Interviewer: The target is a PTS HPr component family protein from Blautia.

Target sequence: MCERTVRFSEINEIKEFVSAACRCKFDIDVVSGRIVIDAKSILGMLSLNWDEELRVVYEEQDPQFENVLQKYMTS

Starting antibody Fv: VH: QITLKESGPTLVKPTQTLTLTCTVSGFSLTDYGVNWIRQPPGKALEWLGVILLNDFKVYNAAFMSRLTITKDNSKNQVVLTMNNMDPVDTATYYCARGLSISSGHEFAYWGQGTLVTVSS VL: DIQMTQSPSSLSASVGDRVTITCKASQDIIDLVAWYQQKPGKAPKLLIYDASTRATGVPDRFSGSGYGTDFTFTISSLQPEDIATYFCQQEYDITLTFGQGTKLEIK

Co-folded model of the target and the binder:
């Protein structure tokens, strides 16, 4: 189980993140407080307070996805 | 039971402003977004936009200059406003909700639809 | 915008036939396609999402498949109540788009 903390500043960053998530064969969840969103849903991601810190939770490592995550990681 | 219902039907003259109200039941607007979709007679569905649970709005670029979506969570109402109506905007208008909180793109719940006619 | 092109525009088939409708996306949308059934005068009904996942309560005869740009919707054994127009929808882009529909009739 992998977990990263991210933050986005504009919608284009969210589009990039969602596109990268969609290419993964495994589920990717994004957690904000009590809310859990499918990282593969652009409208779901836009429903979060994405300009705040978000937790990305997933079970497998994918090099392309990790490269995108690094761009938006907060720690 | 989850329901959505559009106000209307409505007759509007060209250049006038359309206002439609979607009244929802069985879920909270603080938990789910509501989409507006229209269907011109005999034609494909067109997605107009969405107001998300956090009040974030996304509009179809083709309509965004004249389209506003608002809501009142306590009244369970979502309001579509479209300015400068034209006869080509004649269609059945639907409000719709996605399948789950975590994914809002699969429209599992639809209103019955309301006919909007734009003619002089 | 991502265009969704359905084939065929209309289709006639007999009860019991296998019916196949296709949708082609103008770009790679992975598996993010939904399929709807719409009967005259009614709102669309969600049948399939994520290319192949059947919505709750949808009969087993309805199925979907595909990845990338080419998607297929199948009715394995056509029933009289399946007369409707069927639409695909891409779930990938912020601006959602639908196919033009396939009108299905019984011979």

All structures here, and all judgments of whether binding rises, falls or holds, are computed rather than measured.

Numbering each chain sequentially, might the light-chain I30Y mutant be expected to bind more poorly?

Designer: No; it is predicted to bind better, and becomes the incumbent. Like isoleucine, tyrosine rests against target C22 and R23, although light-chain D28 loses its salt bridge to that arginine. The broader ring may cover this helix surface better.

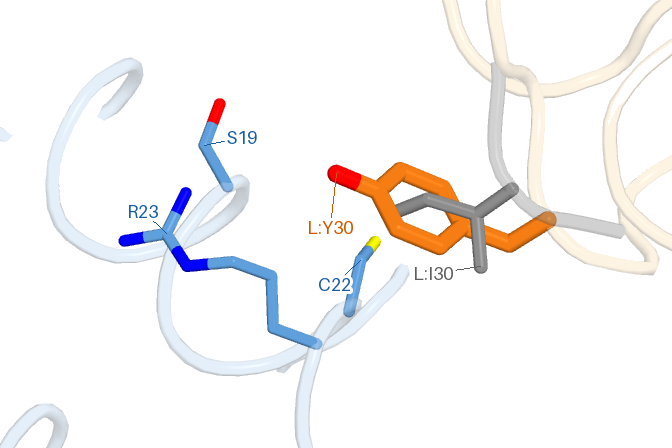
Light-chain I30Y beside target S19, C22 and R23, with the old side chain gray, the new one orange and target residues blue. Dashes in these pictures mark polar contacts in a single prediction; the discussion ignores those that don't recur across predictions.

Interviewer: Does heavy-chain H105D make a better or a worse binder?

Designer: Neither; predicted binding stays comparable, so the incumbent stands. Histidine lies against target S41. Aspartate keeps that contact, touches target L43, and hydrogen-bonds to S41 and the L43 backbone. The cost of stripping water from its charge may offset those bonds.

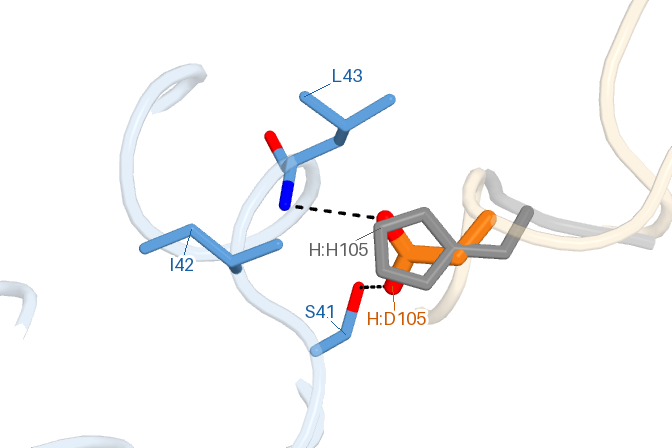
Heavy-chain H105D beside target S41, I42 and L43.

Interviewer: With heavy-chain N54S and G104N, would you call the binder stronger or weaker?

Designer: Weaker, by prediction. Heavy-chain N54 hydrogen-bonds to the backbone of target L46, S47 and L48, whereas serine only grazes L46 and S47. Heavy-chain position 104 makes scant contact with either residue, so I suspect the lost bonds.

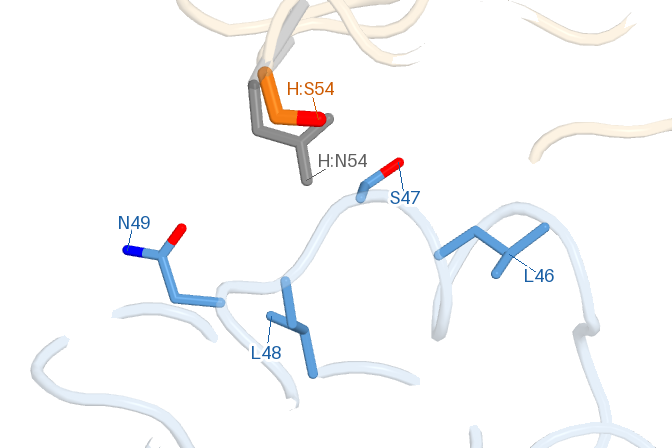
Heavy-chain N54S beside target L46, S47 and L48.

Interviewer: Should we expect poorer binding from heavy-chain L53V with F56H?

Designer: Yes, poorer binding is expected. Valine preserves leucine's contact with target S47, but histidine leaves target I11 and L46 for W50. Those greasy aliphatic side chains probably suit phenylalanine better, though neither mutation is isolated.

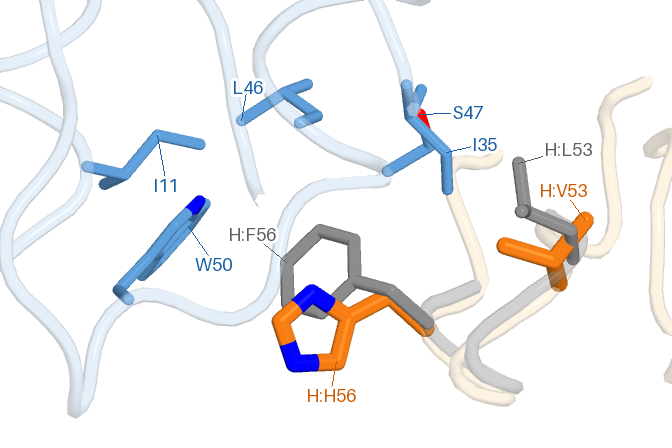
Heavy-chain L53V and F56H near target I11, L46, S47 and W50.

Interviewer: Is heavy-chain N54S alone a better or a worse binder?

Designer: A worse binder, as modelled. The hydrogen bonds to the target's L46 to L48 backbone vanish again, so this mutation hurts even without G104N. Serine is probably too short to replace the amide.

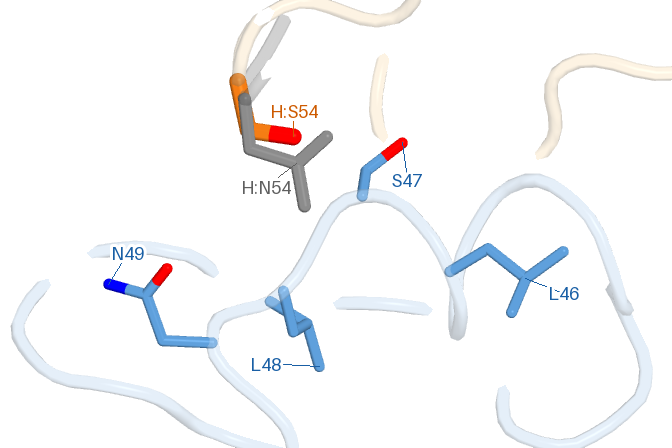
Heavy-chain N54S near target L46 through N49.

Interviewer: If heavy-chain S103R and H105D are combined, is the result stronger or weaker?

Designer: Stronger in the prediction, and both join the incumbent. Serine only skims target S41, while arginine forms a salt bridge with target D38. Aspartate again bonds to target S41 and the L43 backbone. Heavy-chain G104 also gains a backbone hydrogen bond to target S41, heavy-chain L52 meets target S47, and light-chain L32 meets target C22. Since H105D alone is neutral, arginine likely drives the gain, perhaps with the aspartate's help.

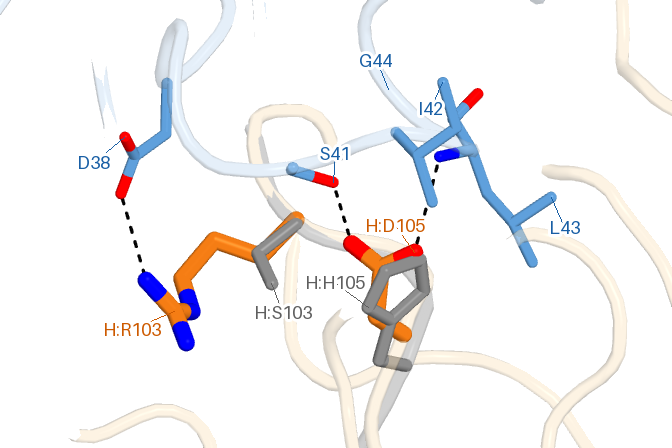
Heavy-chain S103R and H105D beside target D38, S41 and L43.

Interviewer: Might heavy-chain S102W bind more poorly?

Designer: Yes, far poorer binding is expected. The backbone hydrogen bond with target D38 survives, but serine's contact with target I37 goes, as do the new heavy-chain G104 and light-chain L32 contacts. Tryptophan may be too bulky to sit against this strand.

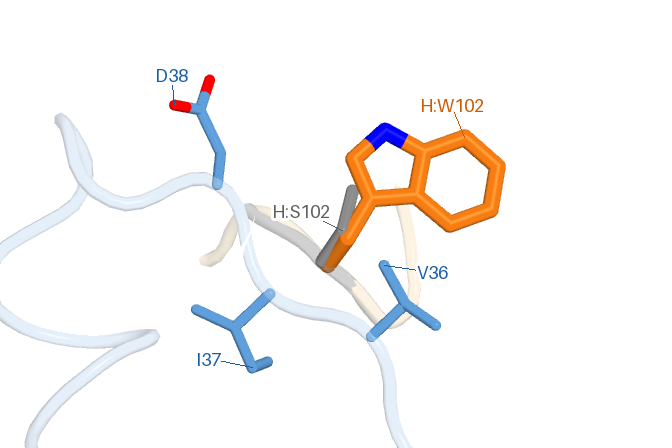
Heavy-chain S102W beside target V36, I37 and D38.

Interviewer: How do you assess heavy-chain R103L with light-chain Y92I: better or worse?

Designer: Much worse, computationally. Leucine forfeits the salt bridge to target D38, and isoleucine keeps target C22 but loses tyrosine's hydrogen bond and packing with target S19. Heavy-chain S102 and G104 lose backbone bonds too, although heavy-chain I101 now meets target I37. Either swap of a polar group for hydrocarbon could be responsible.

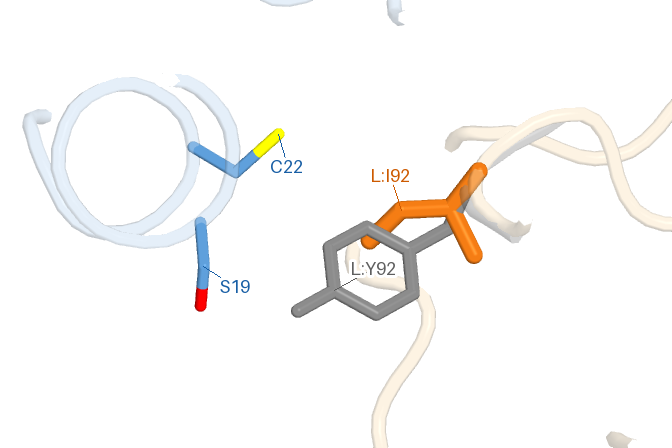
Light-chain Y92I beside target S19 and C22.

Interviewer: Would heavy-chain I101Y plus S102L give a stronger or weaker binder?

Designer: Weaker, the predictions say. Position 101 hardly reaches the target either way. Leucine at 102 keeps the backbone bond with target D38 but leans on V36 instead of I37, and heavy-chain G104 loses its bond to target S41. This again suggests that 102 should be small, though the tyrosine may contribute.

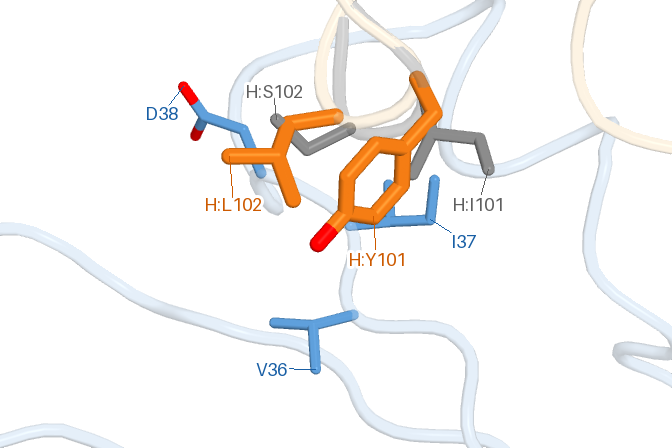
Heavy-chain I101Y and S102L beside target V36, I37 and D38.

Interviewer: Would you expect light-chain Y30T to weaken binding?

Designer: No; predicted binding is similar, and tyrosine stays. Threonine also contacts target C22 and R23, and light-chain D28 regains its salt bridge with the latter, perhaps compensating for the smaller surface.

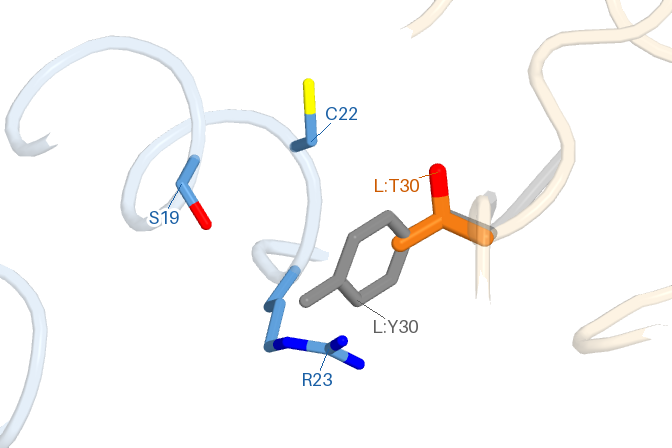
Light-chain Y30T beside target S19, C22 and R23.

Interviewer: Does heavy-chain N35S turn this into a better or a worse binder?

Designer: Neither; it is modelled as comparable and isn't kept. Asparagine merely brushes target L43, and serine has no stable contact, so there seems little to lose, although heavy-chain G104's bond to target S41 disappears.

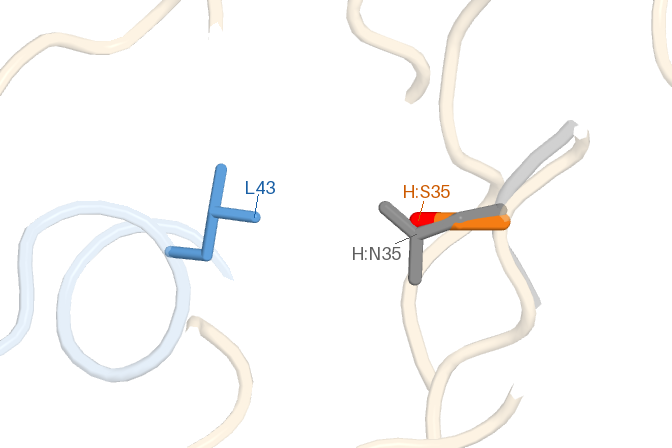
Heavy-chain N35S near target L43.

Interviewer: With heavy-chain L52H and N54K, is binding stronger or weaker?

Designer: It is predicted to be far weaker. In the incumbent, heavy-chain L52 sits against target L46 and S47 while N54 bonds to the backbone there. The mutant cannot be placed on the target reliably, so it offers no contacts to explain the drop.

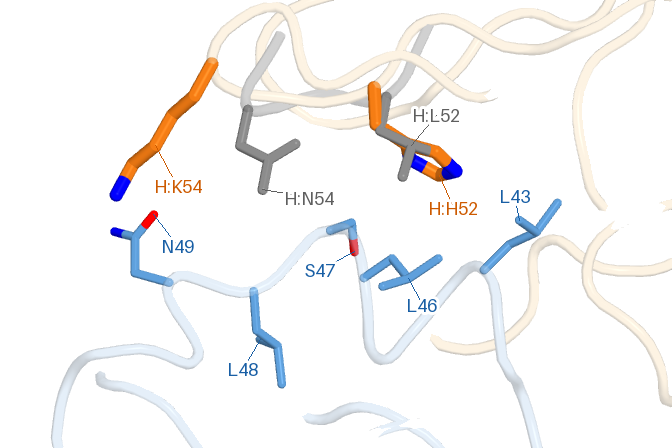
Heavy-chain L52H and N54K, laid onto the incumbent's pose, near target L43, L46, S47 and L48.

Interviewer: Might the heavy-chain V50L mutant bind less well?

Designer: Yes, much poorer binding is expected. Both residues touch target L43, but heavy-chain G104 loses its bond to target S41, heavy-chain D105 stops resting on that serine, and light-chain L32 leaves target C22. The extra carbon may nudge a snug interface apart.

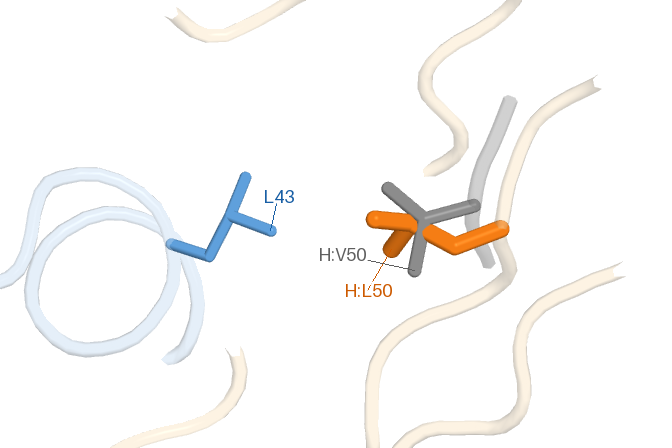
Heavy-chain V50L beside target L43.

Interviewer: Could you assess whether heavy-chain L53K makes a better or a worse binder?

Designer: A better binder by prediction, and the new incumbent. Lysine retains leucine's contact with target S47 and adds a hydrogen bond, so its polar tip probably suits that serine. Elsewhere, heavy-chain F56 reaches target W50, and heavy-chain S102 and D105 bond to the backbones of target V36 and I42, respectively.

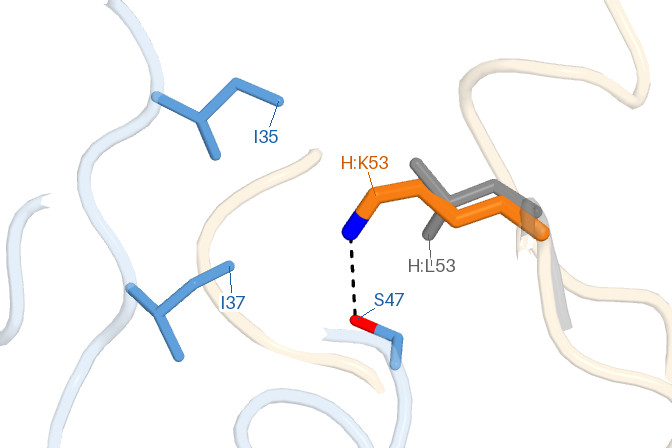
Heavy-chain L53K near target I35, I37 and S47.

Interviewer: Would you call heavy-chain F56Y with D105F stronger or weaker?

Designer: Far weaker, as computed. Tyrosine keeps target I11 and L46 but loses W50. Phenylalanine touches target L43 but cannot supply aspartate's hydrogen bonds. Heavy-chain V58 and light-chain L96 replace heavy-chain V50 against that leucine, and heavy-chain S102 loses its bonds to the target strand. The broken polar network is a plausible cause, but the mutations aren't separated.

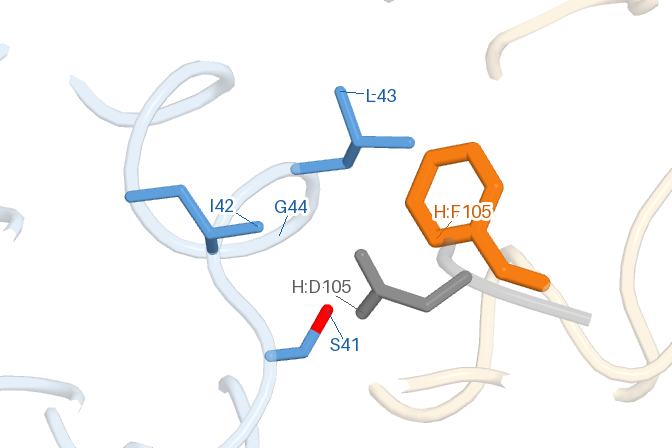
Heavy-chain D105F beside target S41 through G44.

Interviewer: Which design ranks best overall?

Designer: The one carrying light-chain I30Y and heavy-chain L53K, S103R and H105D. It is predicted to bind far better than the start, with a confidently modelled interface.

Its sequence: VH: QITLKESGPTLVKPTQTLTLTCTVSGFSLTDYGVNWIRQPPGKALEWLGVILKNDFKVYNAAFMSRLTITKDNSKNQVVLTMNNMDPVDTATYYCARGLSISRGDEFAYWGQGTLVTVSS VL: DIQMTQSPSSLSASVGDRVTITCKASQDIYDLVAWYQQKPGKAPKLLIYDASTRATGVPDRFSGSGYGTDFTFTISSLQPEDIATYFCQQEYDITLTFGQGTKLEIK

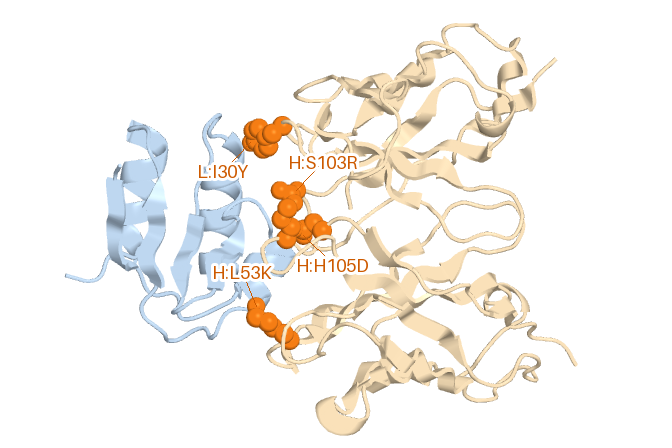
The final complex, with the target pale blue, the binder pale orange and side chains that differ from the start as orange spheres.

Interviewer: What does this target want from a binder?

Designer: The predictions favor polar partners for its exposed backbone and polar side chains. In the third heavy-chain loop, that means small S102 along the target's V36 to D38 strand, R103 opposite target D38, and D105 at target S41 to L43, though aspartate alone brings no gain. In the second, K53 and N54 bond around target S47, while hydrophobic V50, L52 and F56 cover target L43, L46, I11 and W50. Light-chain Y92 lies on the target helix at S19 and C22, and light-chain position 30 does about equally well with tyrosine or threonine.

The predictions disfavor extra bulk at heavy-chain 50 or 102 and shortening heavy-chain N54 to serine. Less certainly, because the evidence comes from paired mutations, they disfavor making heavy-chain L52 or F56 more polar, or putting purely hydrophobic side chains at heavy-chain 103 and 105 or light-chain 92.